# A minibinder against a TetR C-terminal domain protein

The target was a transcriptional regulator TetR C-terminal Proteobacteria type domain-containing protein from the Terrabacteria group.

Target sequence, possibly a single domain: MNTAAANETPAEQIKYIALGALEDVRRQPEVFRFYLNLFTQPKLDPVVAKYSKMLMDEQARQFEVQTEMFKKLGVKNPRKRSLYFSSTLQGIMLMFSTYPDNFPLEEVKAQIIEEFCCL

Starting minibinder: MSKKKKKREKYRKQFRDMFDFLEPMLDQFRDVGAIDDEEYEELKESFKKILRKVDEDFEELIEEDN

Folding the sequences together gives this model.
């Protein structure tokens, strides 16, 4: 394992992020749904609401790392593209976590890679 | 066990499972070269601080409900 970005291109970095996220939700869809509930329904318990803010702040830091990958990929508007990627990926994860038996995961996985991991 | 205490123990487990689900993404960021070792340690420590705070707060809440 190397610490330098020189071993993986930006396209490969984005690809592996998408593949990892989709594999993780395949293994634990109920955990992913809980994660989404923190951002959509924070009011059930005041302690839960506190942690959704803390998690949002941490995710903003990780989102900037992801945006830098798109900047290095050379896209015209890296932040907008990064937002679109995250929105698309989370939509796929939501649909798959809800309808795993009827969702064509391999086809959709290939589509997101083709869309986002090339110029 | 009271309904309130049982619900809070369920949340504690769900948060732990969620952090275990999210933490490997930091390892992946480093493994693919998206962040260097210094950035990795900063993000990992920030993540650990959140998890510790969650564990401590829920432990207090569960004990108060005793």
């Amino acid at each position: 394992m190397n610490t330098a970005a020189a071993n993986e291109t930006p396209a490969e970095q984005i690809k592996y992020i998408a593949l990892g996220a989709l594999e993780d939700v395949r293994r634990q869809p109920e955990v992913f749904r809980f994660y989404l509930n923190l951002f959509t329904q924070p009011k059930l318990d005041p302690v839960v609401a506190k942690y959704s803010k803390m998690l949002m702040d941490e995710q903003a830091r990780q989102f900037e790392v992801q945006t830098e990958m798109f900047k290095k990929l050379g896209v015209k508007n890296p932040r907008k593209r990064s937002l679109y990627f995250s929105s698309t990926l989370q939509g796929i994860m939501l649909m798959f976590s809800t309808y795993p038996d009827n969702f064509p995961l391999e086809e959709v996985k290939a589509q997101i890679i083709e869309e986002f991991c090339c110029l | 066990m009271s309904k309130k205490k049982k619900k809070r123990e369920k949340y504690r487990k769900q948060f732990r499972d969620m952090f275990d689900f999210l933490e490997p993404m930091l390892d992946q960021f480093r493994d693919v070269g998206a962040i260097d070792d210094e950035e990795y340690e900063e993000l990992k420590e920030s993540f650990k601080k959140i998890l510790r705070k969650v564990d401590e707060d829920f432990e207090e809440l569960i004990e108060e409900d005793n």

All structures and changes in binding described here were computed, and none was measured.

## Helix 1 and the adjoining loop

In round 1, the binder swaps F19->A + D31->H weakened predicted affinity for the target. Neither helix 1 residue had held a steady target contact, and the variant could not be placed with confidence, so the contacts left the loss unexplained.

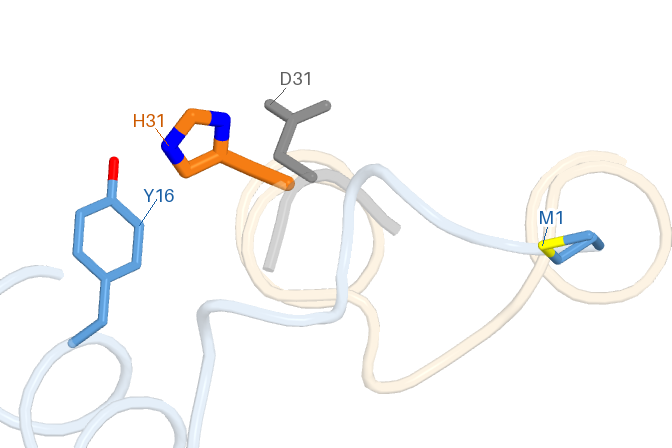
D31->H with target M1 and Y16; in the close-ups, old side chains are gray, new ones orange and target residues blue. Throughout, dashed lines are the polar contacts of just the one model drawn; a bond that most other predictions lack is treated as absent in the text.

Against the running best, still the starting design, Q28->H + R30->K + D36->F + D37->E likely tied on predicted binding in round 2. Binder Q28 had hydrogen-bonded to the backbone of target Y16, whereas the histidine lay against target G20 and hydrogen-bonded to target D24. One polar contact may simply have replaced another. The other swapped positions stayed clear of the target, and the variant was not kept.

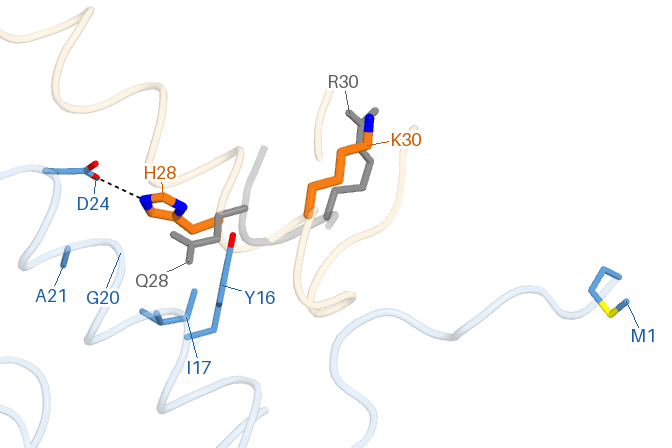
Q28->H + R30->K with target M1, Y16, I17, G20, A21 and D24.

Round 3, D31->H + K53->E, destabilized the modelled complex. Binder K53, on helix 2, had rested on target M54, close to the like charge of target K50. A glutamate might have been expected to relieve that repulsion, but no reliable pose emerged to show why the pair fared worse.

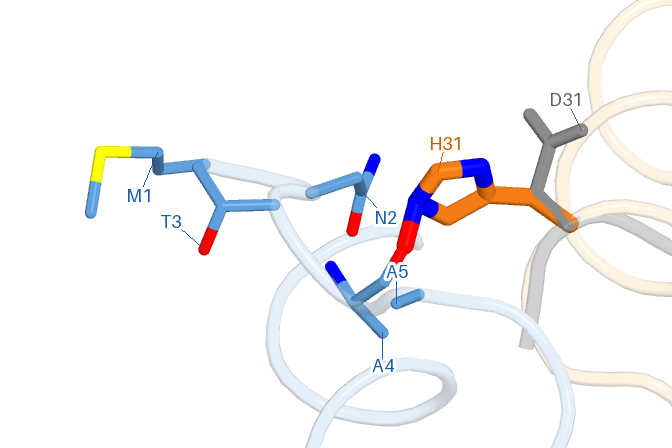
D31->H with target M1, N2, T3, A4 and A5.

In round 4, K7->I + M18->I + G33->V + D37->H sharply reduced predicted affinity. Binder M18 had nestled among target F34, Y35, L38 and L55, while G33 in the binder's loop only grazed the target. Branching close to the backbone may have fitted poorly at either site, although the variant's uncertain placement left this untested.

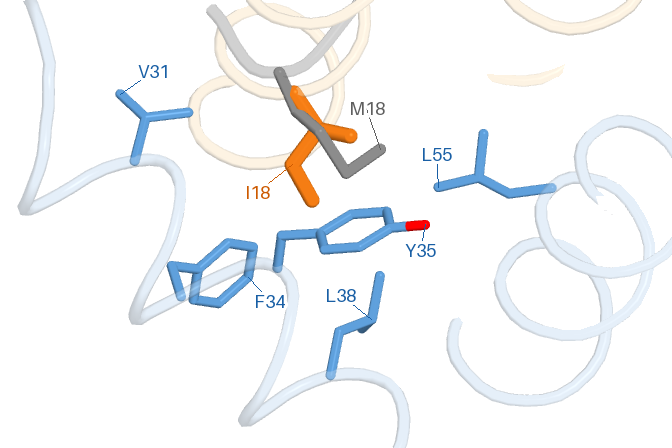
M18->I with target V31, F34, Y35, L38 and L55.

Against the running best, round 5's D17->S + L22->N + V32->I + A34->S likely lost heavily on predicted binding. Binder D17 had touched target V31, binder L22 had met target Y35, and binder V32 had sat against target E8, Q13 and Y16. No dependable pose was found. Putting polar asparagine in place of leucine plausibly cost hydrophobic contact, but the swaps could not be separated.

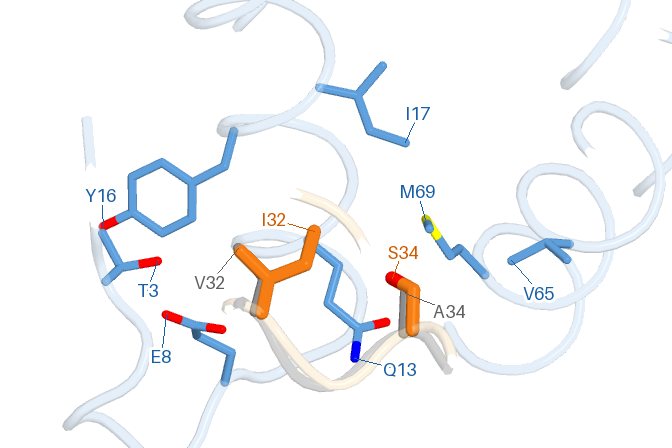
V32->I + A34->S with target T3, E8, Q13, Y16, I17, V65 and M69.

The outcome of Q28->Y + A34->V in round 6 was a less stable predicted complex. The swaps replaced the glutamine that bonded to target Y16 and enlarged a loop residue that brushed target Q13, V65 and M69. Crowding was possible, though the variant's position was too uncertain to confirm it.

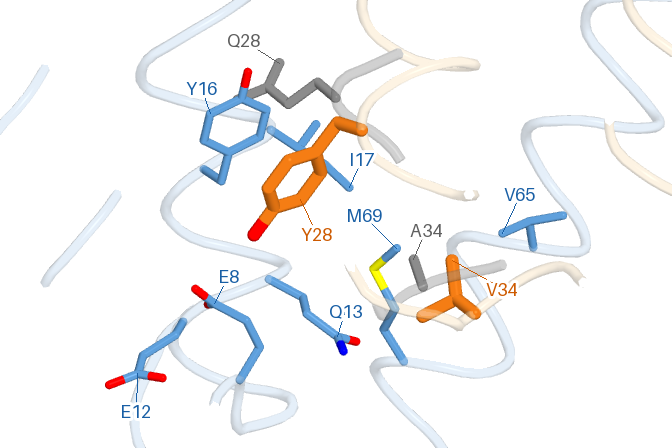
Q28->Y + A34->V with target E8, E12, Q13, Y16, I17, V65 and M69.

## The surface around target F34 and Y51, and its flanks

Round 7, Q14->L + R30->V + D37->Q + D57->F, greatly weakened predicted affinity. Binder Q14 had leaned on target F34, and binder D57 had formed a salt bridge with target K50 and a hydrogen bond with target Y51. Phenylalanine could supply neither bond, which offered a plausible reason, although no trustworthy pose supported it.

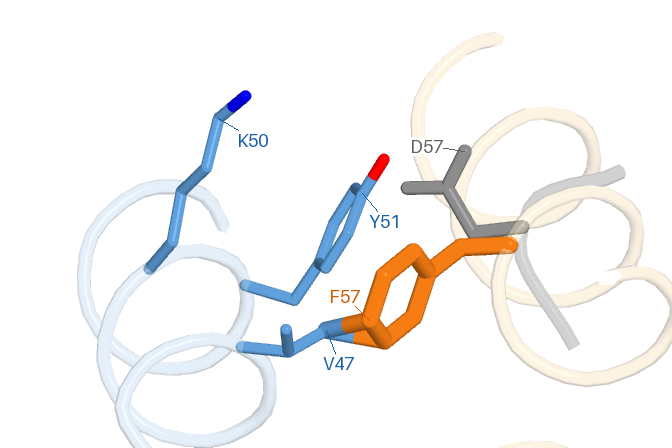
D57->F with target V47, K50 and Y51.

In round 8, F15->G + V32->K likely lost to the running best by a wide margin in predicted binding. Binder F15 had been set among target F34, L38, V48 and Y51. Glycine removed that ring and tends to loosen helices, while lysine brought a long, charged chain to the contact with target Q13 and Y16. Either could have explained why the variant found no convincing pose.

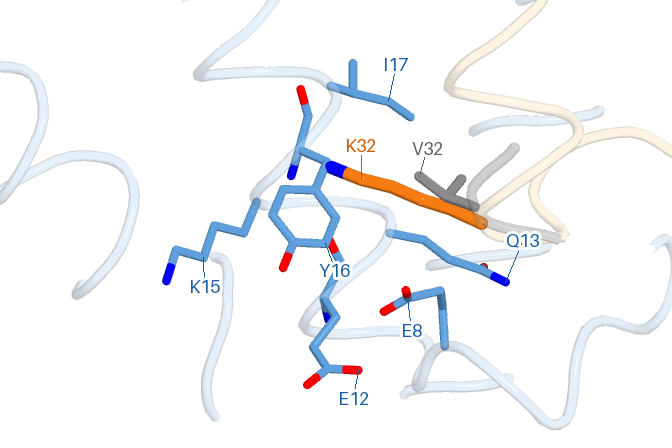
V32->K, with the variant laid onto the earlier design's pose, beside target E8, E12, Q13, K15, Y16 and I17.

Round 9, Q14->Y + F58->L, destabilized the computed complex. Binder F58, on helix 2, had covered target V47 and Y51, and leucine offered less surface for that purpose. The tyrosine might also have crowded target F34. Both readings remained conjecture, since the binding geometry was unresolved.

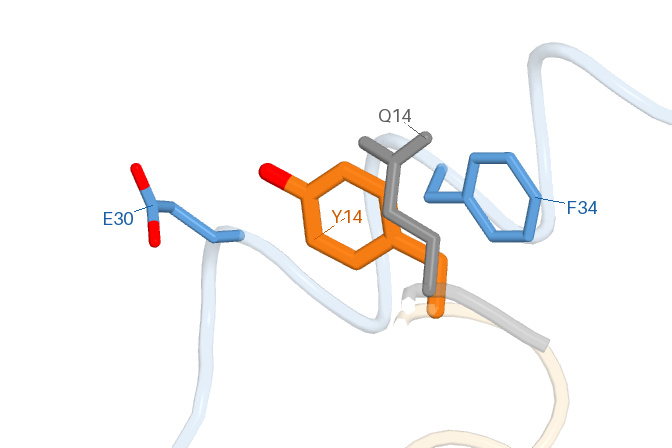
Q14->Y with target E30 and F34.

In round 10, K7->I + Q28->V + D31->K + L43->Y lowered predicted affinity, leaving the starting design as the running best. Valine could not reproduce the side-chain hydrogen bond from binder Q28 to target Y16, and tyrosine added bulk where binder L43 had met target R61. Without a secure pose, no single swap could be blamed.

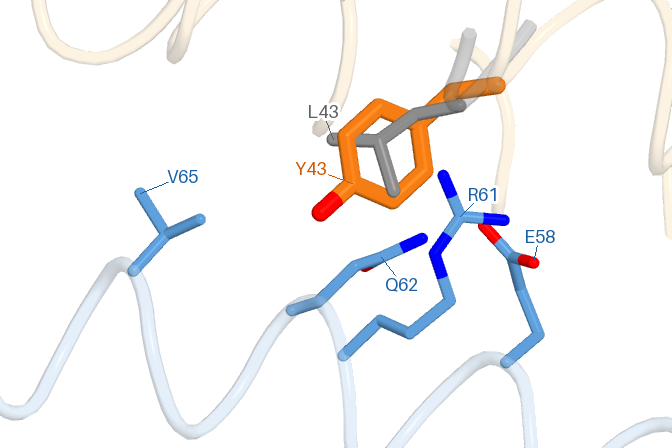
L43->Y with target E58, R61, Q62 and V65.

## The regions around target D24 and E58

Against the running best, Q28->R + D31->H likely won by a large margin on predicted binding in round 11, and both swaps were carried forward. Binder R28 gave up the glutamine's bond to the target Y16 backbone, but lay along target Y16 and G20, hydrogen-bonded to the G20 backbone and formed a salt bridge with target D24. Binder H31 rested on target Y16, where the aspartate had made no lasting contact, and made a backbone hydrogen bond to target N7. Binder M25 also settled against target I17 and A21.

Arginine's reach and positive charge appeared to suit this site, as histidine, tyrosine and valine had brought no gain in their combinations. D31->H had also appeared in two losing variants, so any benefit from it probably depended on the accompanying swaps.

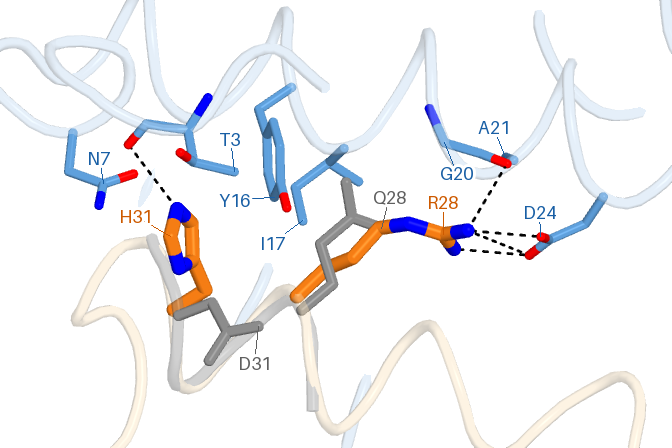
Q28->R + D31->H with target T3, N7, Y16, I17, G20, A21 and D24.

The outcome of L43->R + E59->S in round 12 was a more stable predicted complex, which became the running best. Binder R43 kept the leucine's contact with target R61 and added a salt bridge to target E58, apparently outweighing the repulsion between the arginines. Position 59 of the binder stayed away from the target. The packing also shifted: binder F19 reached target M54 and L55, and binder F15 reached L55, while binder M18, F21 and L22 lost contact with target L38, F32 and Y35, respectively.

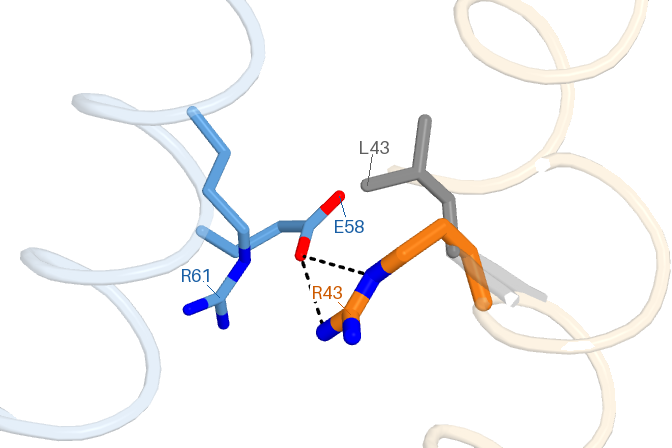
L43->R with target E58 and R61.

## Along the two helices

Round 13, M18->L + M25->G, left predicted affinity about as it was, and the pair was not retained. Binder L18 kept the methionine's contacts with target F34 and Y35, exchanging target L55 for V31. Glycine gave up the contacts of binder M25 with target I17, A21 and Q62. Small rearrangements may have compensated, as binder F21 and L22 regained target F32 and Y35.

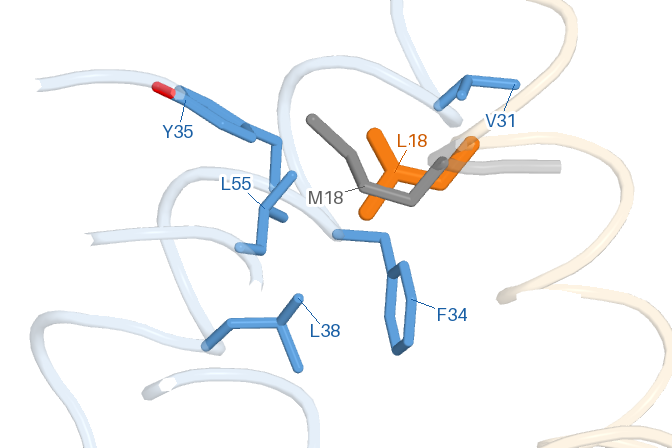
M18->L with target V31, F34, Y35, L38 and L55.

In round 14, S46->T + E64->A likely tied with the running best on predicted binding and was set aside. Binder S46 had hydrogen-bonded to target E58 and R61 in the starting design, but by this stage neither helix 2 position engaged the target, before or after the swaps.

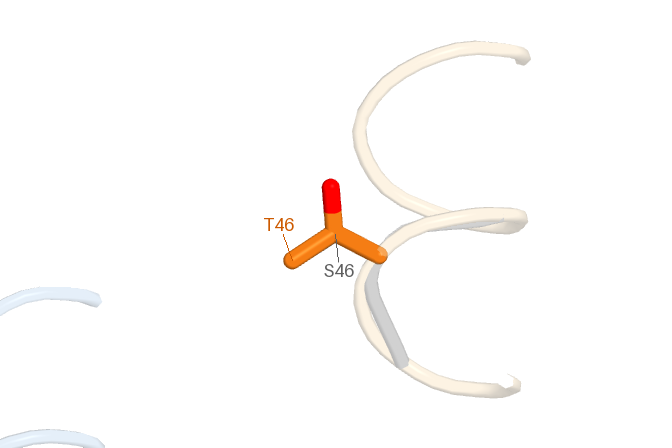
S46->T, with no target residue near enough to be drawn.

Round 15, R8->Y + F21->W + L22->F + R30->Y, stabilized the modelled complex and became the running best. Binder W21 kept the phenylalanine's contacts with target D24, V25, Q28 and V31 and extended to target F32. Binder F22 spanned target L55, E58 and Q59, where leucine had met only E58. Binder Y8 traded a salt bridge with target D45 for a hydrogen bond and packing, while binder K7 took over the charge pairing. Binder Y30 remained out of contact, and binder F19 gained target Y51. The larger rings plausibly filled the interface better, although none was tested alone.

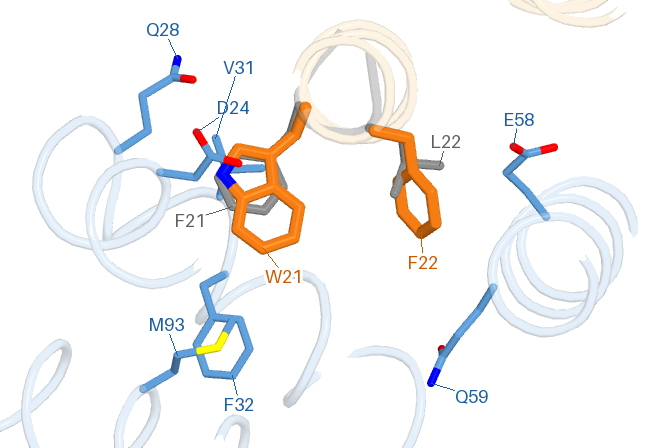
F21->W + L22->F with target D24, Q28, V31, F32, E58, Q59 and M93.

In round 16, M18->L + F19->A severely weakened predicted affinity. Binder L18 preserved contact with target F34, Y35 and L55 and added V31. Binder F19, however, had covered target Y51, M54 and L55, and alanine only skimmed L55. Because M18->L had been tolerated in round 13, the missing ring was the likelier cause. F19->A had also featured in the loss of round 1, although the ring then had no steady target contact.

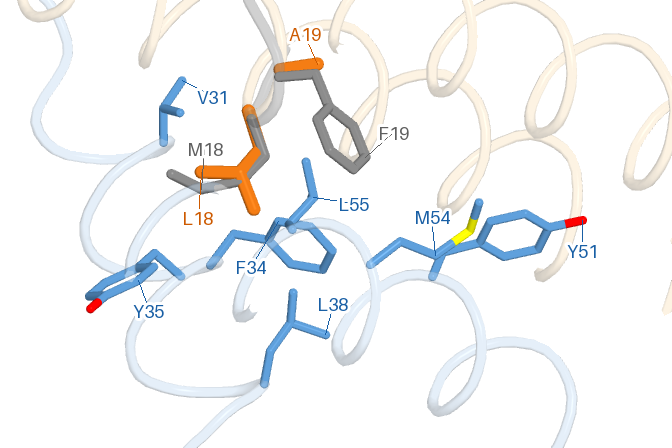
M18->L + F19->A with target V31, F34, Y35, L38, Y51, M54 and L55.

## The interface as a whole

The best design overall came from round 15 and carried R8->Y + F21->W + L22->F + Q28->R + R30->Y + D31->H + L43->R + E59->S. It had a confidently modelled interface and was predicted to bind far better than the starting design.

Its sequence: MSKKKKKYEKYRKQFRDMFDWFEPMLDRFYHVGAIDDEEYEERKESFKKILRKVDEDFSELIEEDN

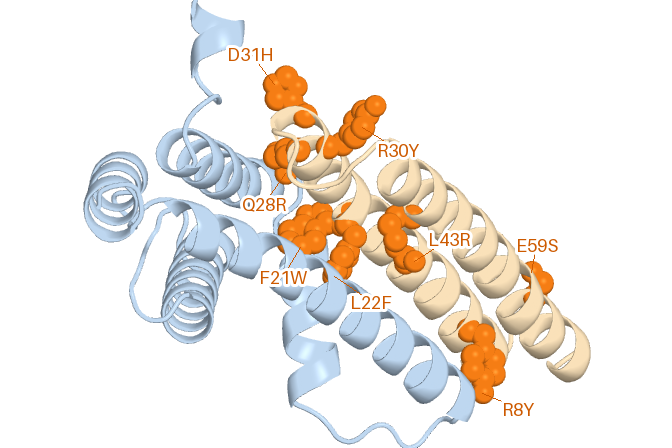
The final complex, with the target pale blue, the binder pale orange and side chains that differ from the start shown as orange spheres.

The predictions favored large hydrophobic side chains along binder helix 1. F15, M18 and F19 covered the target patch formed by F34, Y35, L38, Y51, M54 and L55, with W21 and F22 extending the covered surface. Binder F29 and V32 lay toward target I17 and Y16, and binder F58 met target V47 and Y51.

Around this core, the predictions favored complementary charges: arginines at binder positions 28 and 43 facing target D24 and E58, binder K7 and Y8 beside target D45, and binder D57 opposite target K50. Histidine at binder position 31 was favored only in company with R28.

The changes to avoid, judged only from combined swaps, were shrinking binder F15, F19 or F58, making position 22 polar, placing a charge at 32 and removing the acid at 57. Binder positions 30, 36, 37, 46 and 64 appeared more permissive, and leucine could stand in at 18 while F19 was present.